Substitutions in a minibinder designed against a DUF3467 domain-containing protein

The target is a DUF3467 domain-containing protein from the Patescibacteria group.

Target sequence: MPEQEIKIKSKEEDLKGSYSNLMQIFHTKEEFLFDFFLVSPPEGILASRVIMSPGHAKRVWKALEENIRKYEEKFGKIEESSGPEAPLGFQVEKK

Starting binder sequence: NSSMSASLAFDLDTGKYSDKEILQALEILKNMVIKTVSNPDVDSVNVEMGIKGADDLDEELLEKIEEILEEIEELLEDFEEKNQ

Predicted structure:
Amino acid sequence: MPEQEIKIKSKEEDLKGSYSNLMQIFHTKEEFLFDFFLVSPPEGILASRVIMSPGHAKRVWKALEENIRKYEEKFGKIEESSGPEAPLGFQVEKK
Amino acid sequence: NSSMSASLAFDLDTGKYSDKEILQALEILKNMVIKTVSNPDVDSVNVEMGIKGADDLDEELLEKIEEILEEIEELLEDFEEKNQ
Repeated sequence: MPEQEIKIKSKEEDLKGSYSNLMQIFHTKEEFLFDFFLVSPPEGILASRVIMSPGHAKRVWKALEENIRKYEEKFGKIEESSGPEAPLGFQVEKK
Repeated sequence: NSSMSASLAFDLDTGKYSDKEILQALEILKNMVIKTVSNPDVDSVNVEMGIKGADDLDEELLEKIEEILEEIEELLEDFEEKNQ
């Protein structure tokens, strides 16, 4: 299948990317908003904000799930860091 | 009159930071939760988080961390009671 020529433009700083350790997701009926933060004490920085339609957000969710599954096939189970419910005890009653 | 649902996902690697910086990071998270639950347009909030290296921290630091996490949990519980 021959490809159409597709013009993808990017700013140089966007190609470098940003590390993120905190994400906040909002949704309304009309859209999903993803805020990616870097919490780097003593401050936090909003690294990127992305807005999607609900349909696209759902497709992104499925794509991420598949990519995580492939990651785990190659490299083993992702070990999540201990959260408040594991070592600190305050989450025990929630589950 | 739109209502919003908010989710937060946070991971903190304690090996990268001093004790003071770890507590500052959790205070930043707490302040973001406060801002979120105080937003009148938000009707649902959940927080997912992990703290890497917690087993290596001394007991005094862990107690301070637990205090901040309990404050966050209280904010979320108070929010849920208001929005039942």

All structures described here, and every rise, fall or lack of change in affinity, come from computation rather than measurement.

Round 1 introduces S5I+S7Y into the starting design, and predicted affinity falls. Both positions lie in the binder's first strand, which pairs with a target strand through backbone hydrogen bonds, position 5 to H27 and position 7 to I25. These bonds persist, and isoleucine rests against H27 as serine did. The larger side chains thus gain no new partners, and the starting design remains the template.

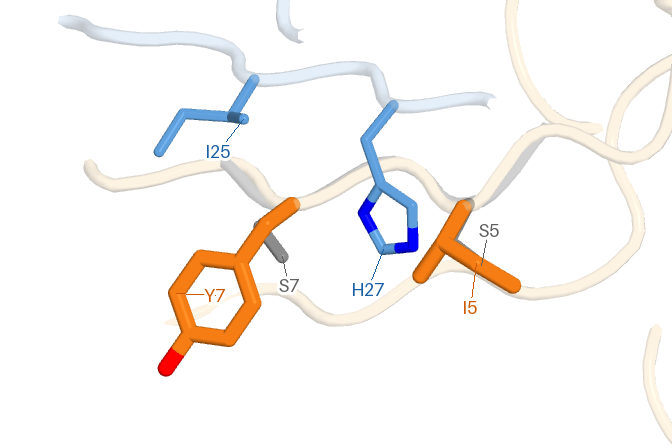
S5I+S7Y beside target I25 and H27, with old side chains in gray, new ones in orange and target residues in blue. Dashes in these pictures mark polar contacts in a single prediction; the description keeps to bonds found in a majority of the models.

In round 2, A6S+Y17F raises predicted affinity. A6, in the first strand, only packed against target F26. Serine keeps that contact and adds hydrogen bonds to target Q24 and the backbone of I25. In a binder loop, F17 lies against target P41 as the tyrosine did, and binder Q24 also comes to touch this proline. A small hydroxyl finding polar partners is a plausible source of the gain, although neither substitution is tested alone. Both enter the template.

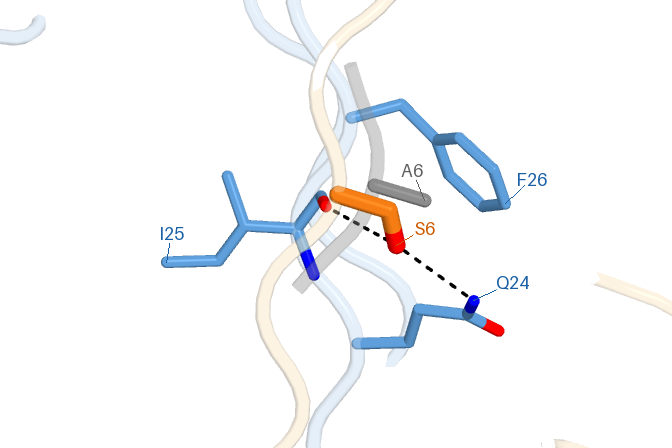
A6S with target Q24, I25 and F26.

Round 3 tests E48M, which leaves predicted affinity essentially unchanged. Neither glutamate nor methionine at this second-strand position makes lasting contact with the target, so exchanging a charge for a hydrophobic chain appears to matter little. The substitution is not kept.

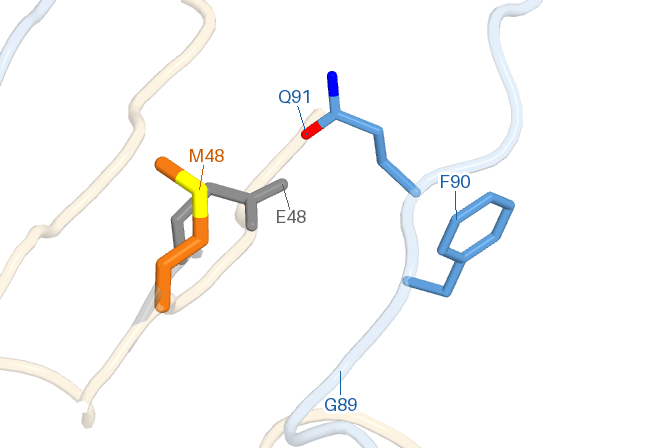
E48M with target G89, F90 and Q91.

With E48I+A54S in round 4, predicted affinity again holds about level. Neither original residue engages the target steadily. In a shifted pose, I48 brushes target V92 and E93, and S54, in a loop, brushes target S82 and P87. Such glancing contacts seem to add little, and the template stays as it is.

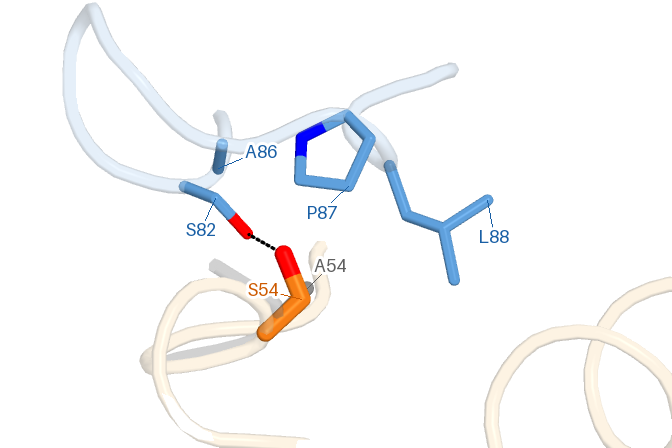
A54S with target S82, A86, P87 and L88, the old binder overlaid on the new pose.

Predicted affinity falls in round 5, with F10L+E80G. From the first strand, F10 spans target N21, L22 and V39, whereas the smaller leucine reaches only L22. G80, in the second helix, grazes target V92, E93 and K94, where glutamate had no stable contact. Binder V42 and D43 gain backbone hydrogen bonds to target K94, and binder M32 meets target Q24, but these do not compensate. Loss of the broad aromatic surface is a likely cause, though glycine may also weaken the helix.

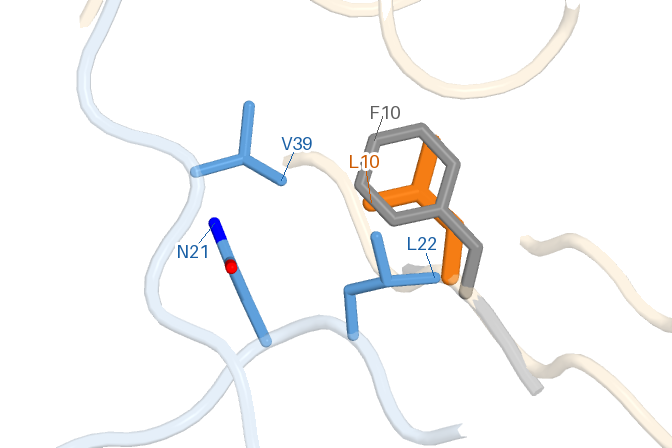
F10L with target N21, L22 and V39.

Round 6 combines S7Y+E48Y and lowers predicted affinity. Y7 keeps the backbone bond to target I25 and now leans on H27, the previously unengaged position 48 packs against target Q91 and E93, and binder V42 reaches target F26. However, binder S6 loses its hydrogen bond to the I25 backbone, which may outweigh the added packing. S7Y has now appeared in two unfavorable pairs, but never by itself.

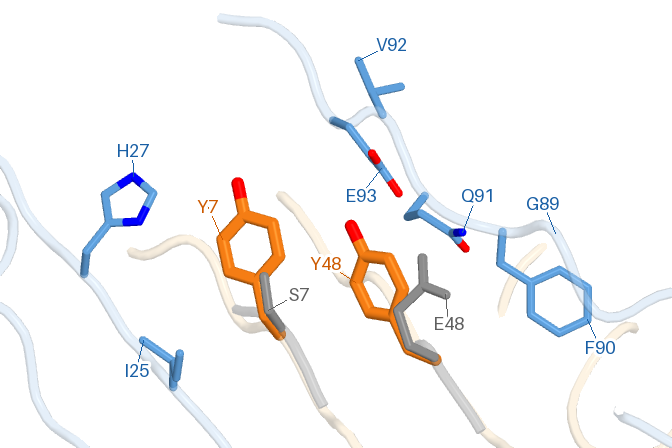
S7Y+E48Y with target I25, H27 and G89 through E93.

The single substitution L8Q, in round 7, makes predicted affinity fall. Glutamine packs against target Q24 as leucine did, but the pose shifts and the bond from binder S6 to the target I25 backbone disappears. Although the neighboring target residue is polar, this first-strand position seems to need a nonpolar side chain, perhaps to keep the strand seated.

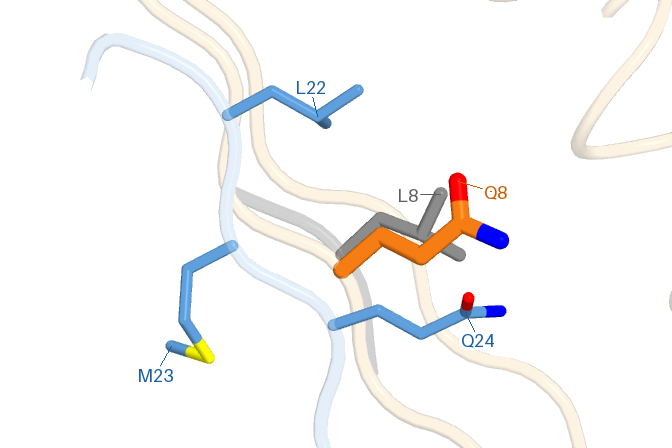
L8Q with target L22, M23 and Q24.

Round 8 brings L8F+E21K+A25D+M49G, and predicted affinity falls sharply. In the template, L8 packs against target Q24, and E21 in the first helix against target P41. A25, in the same helix, lightly touches target V39 and P41, while M49 in the second strand grazes target L88. The variant cannot be placed on the target with confidence, so its contacts are unknown. A carboxylate beside valine and proline could be costly, as could a glycine within a strand, but no single cause can be identified.

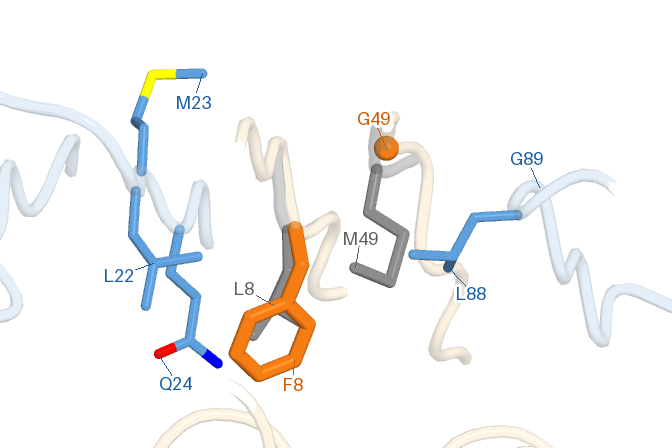
L8F and M49G with target L22, M23, Q24, L88 and G89.

For A9Y+E21M+V45Q+I72V, in round 9, predicted affinity is lower than the template's. Y9 keeps alanine's backbone pairing with target M23, and M21 keeps glutamate's contact with target P41. Two previously unengaged positions reach the target: Q45 in the second strand skims Q24, and V72 in the second helix packs against F90. Binder M4 and L8 gain contacts with target F26 and L22, respectively, and binder D11 hydrogen bonds to target S81. Yet the bond from binder S6 to the I25 backbone is again absent, which may contribute to the fall.

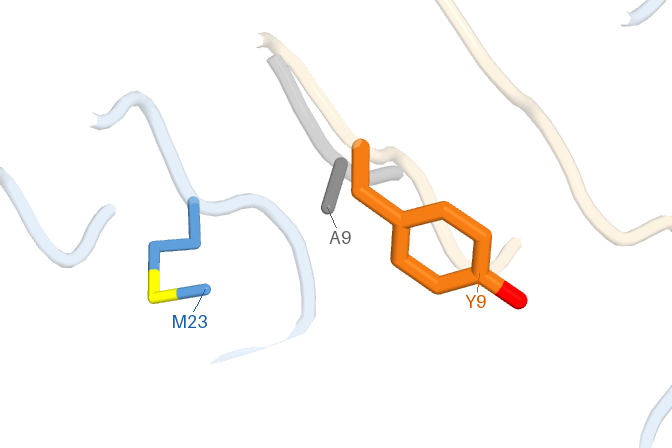
A9Y with target M23.

Round 10 makes the single substitution S5G, and predicted affinity rises. Glycine gives up serine's packing against target H27 but preserves the backbone hydrogen bond, and binder M32, in the first helix, gains contact with target Q24. Glycine usually destabilizes strands, but here the lack of a side chain may let the paired strands settle more comfortably. S5G joins the template.

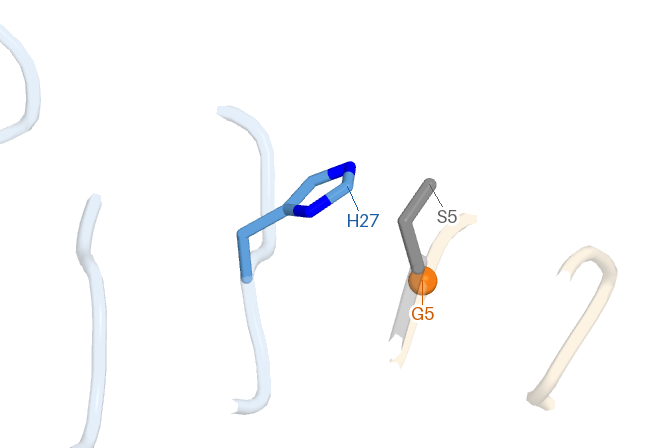
S5G with target H27.

A large fall in predicted affinity follows A25I in round 11. Alanine only just touches target V39 and P41, and isoleucine packs against both. The pose shifts, however: binder F10 loses target N21 and V39, and binder Q24 loses target P42. The branched side chain probably acts as a wedge, making its own contacts at the expense of its neighbors'. The light touch of alanine apparently does not mean there is room to fill.

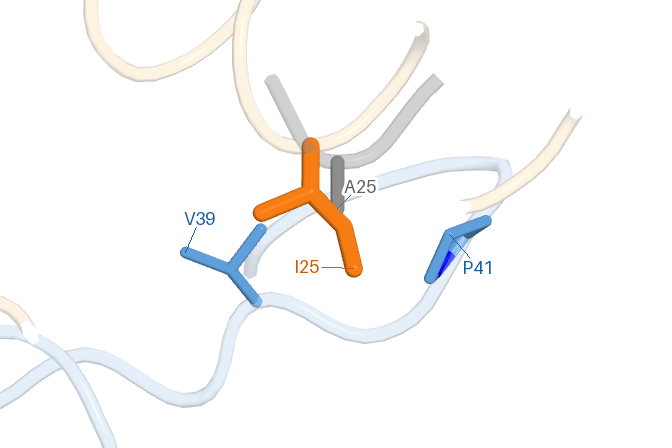
A25I with target V39 and P41.

Round 12 applies S3D+G5S+T36V+E73R, and predicted affinity drops. D3, in the opening loop, grazes target H27 and T28 as serine did, and S5 restores packing against H27. In the first helix, valine cannot reproduce the hydrogen bond from T36 to target Q24 and only brushes Q24 and F26. R73, in the second helix, keeps glutamate's contact with target F90. Binder N46 gains a hydrogen bond to target Q91, and binder I72 reaches F90. Reversing the favorable S5G and removing the threonine hydroxyl are both plausible costs.

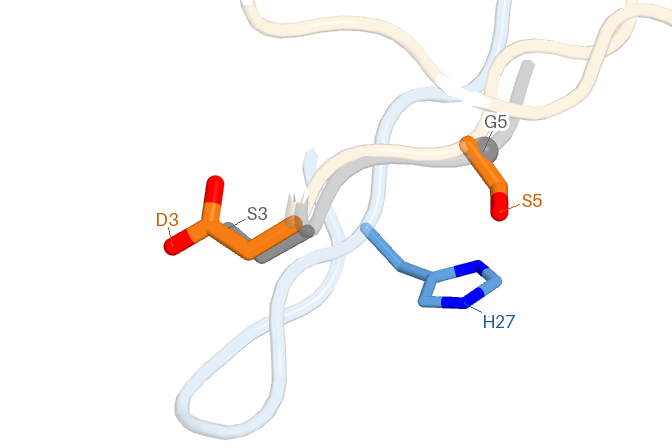
G5S and S3D with target H27.

In round 13, G5I+E21L causes predicted affinity to fall steeply. I5 adds packing against target H27 to the backbone bond, L21 replaces glutamate against target P41, and binder A25 also packs there. Meanwhile binder M32 loses target Q24, the contact that arrived with glycine, and binder A54 loses target P84. The result is consistent with a preference for glycine at position 5, although the share due to E21L is unknown.

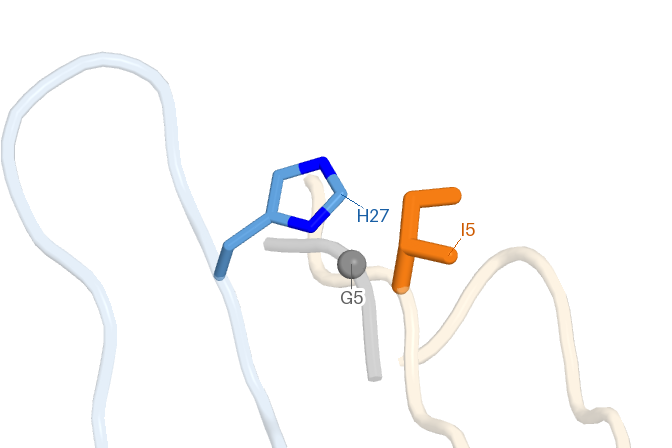
G5I with target H27.

Round 14, F17H+E21F, gives a fall in predicted affinity. The more polar histidine does not maintain the contact of F17 with target P41. F21 packs against that proline as glutamate did, now joined by binder A25 and I28, but binder Q24, M32 and A54 lose target P42, Q24 and P84, respectively. Aromatic rings often stack well on proline, yet a ring at position 21 does not seem to replace the one at 17.

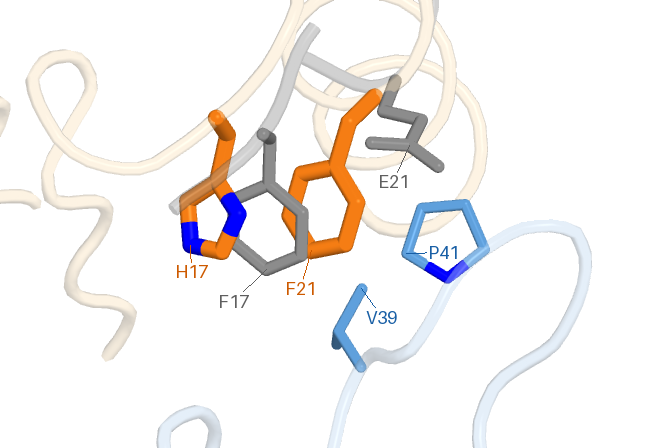
E21F and F17H with target V39 and P41.

Predicted affinity declines with M4Y+G5Y+L8I+Q24I in round 15. In the first strand, Y4 extends methionine's contact with target F26 to T28, Y5 keeps the backbone bond while adding packing against target H27, and I8 meets target Q24 as leucine did. In the first helix, I24 touches target P41 as well as the P42 reached by glutamine. This broader packing does not explain the decline, though once again a side chain at position 5 accompanies a poorer prediction.

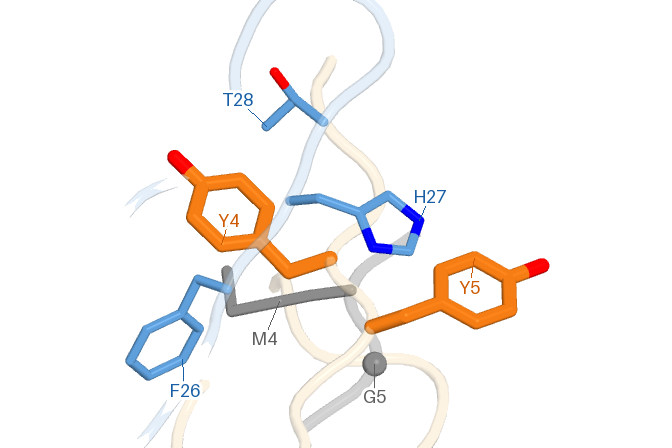
G5Y and M4Y with target F26, H27 and T28.

Round 16 introduces S2K+L8I+N46T+E73S, and predicted affinity rises. Position 2, in the opening loop, and position 46, in the second strand, have no lasting target contact before or after. I8 preserves the packing against target Q24, while S73 gives up glutamate's contact with target F90. These contacts do not account for the gain. Isoleucine and threonine are beta-branched and may stabilize the binder's strands, but none of the substitutions is isolated, and L8I was also part of the unfavorable round 15. All four are kept.

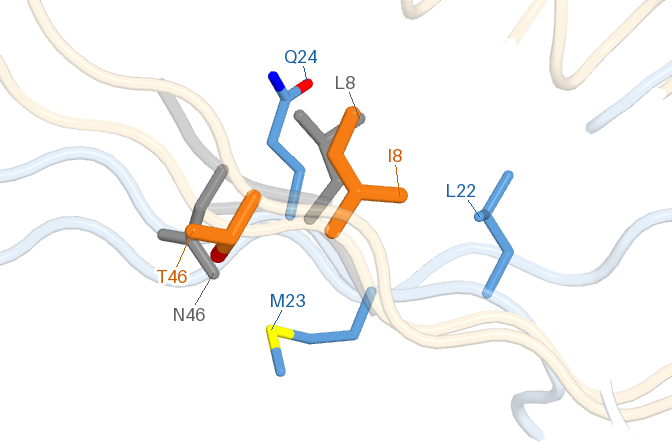
L8I and N46T with target L22, M23 and Q24.

This variant is the best design overall. It carries S2K+S5G+A6S+L8I+Y17F+N46T+E73S, its interface is modelled with confidence, and its predicted affinity is far above that of the starting design.

Final binder sequence: NKSMGSSIAFDLDTGKFSDKEILQALEILKNMVIKTVSNPDVDSVTVEMGIKGADDLDEELLEKIEEILEEISELLEDFEEKNQ

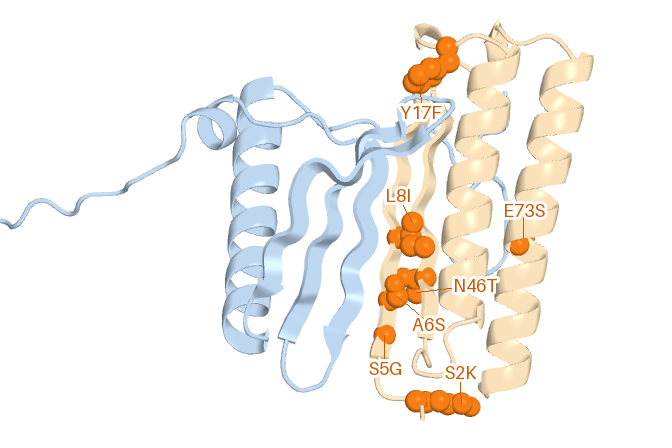
The whole final complex, with the target in pale blue, the binder in pale orange and side chains that differ from the start as orange spheres.

For this target, the predictions favor a binder strand whose positions 5, 7, 9 and 11 pair through the backbone with target H27, I25, M23 and N21. Along it they favor glycine at 5, a serine at 6 that hydrogen bonds to target Q24 and I25, an aliphatic residue at 8, and phenylalanine at 10 across target N21, L22 and V39. Beside the strand, the best model places binder F17 and E21 against target P41, and binder Q24 against P42, with a small alanine at 25. Hydrophobic binder I28 covers target V39 and E43, binder M32 covers target L22, Q24 and F37, and the hydroxyl of binder T36 bonds to target Q24. Farther along, binder I51 pairs with the backbone of target S82, and nonpolar binder V47, M49, I72 and L76 hold target loop residues P84, L88 and F90.

The predictions disfavor bulk at binder position 25, glutamine at 8 and any side chain tried in place of G5. Less certainly, since these were tested only in combination, they disfavor tyrosine at 7, leucine at 10, histidine at 17, valine at 36 and replacement of E21. Added packing generally brings no predicted benefit here, especially when it disturbs the hydrogen bonding of binder S6 or the seating of F10.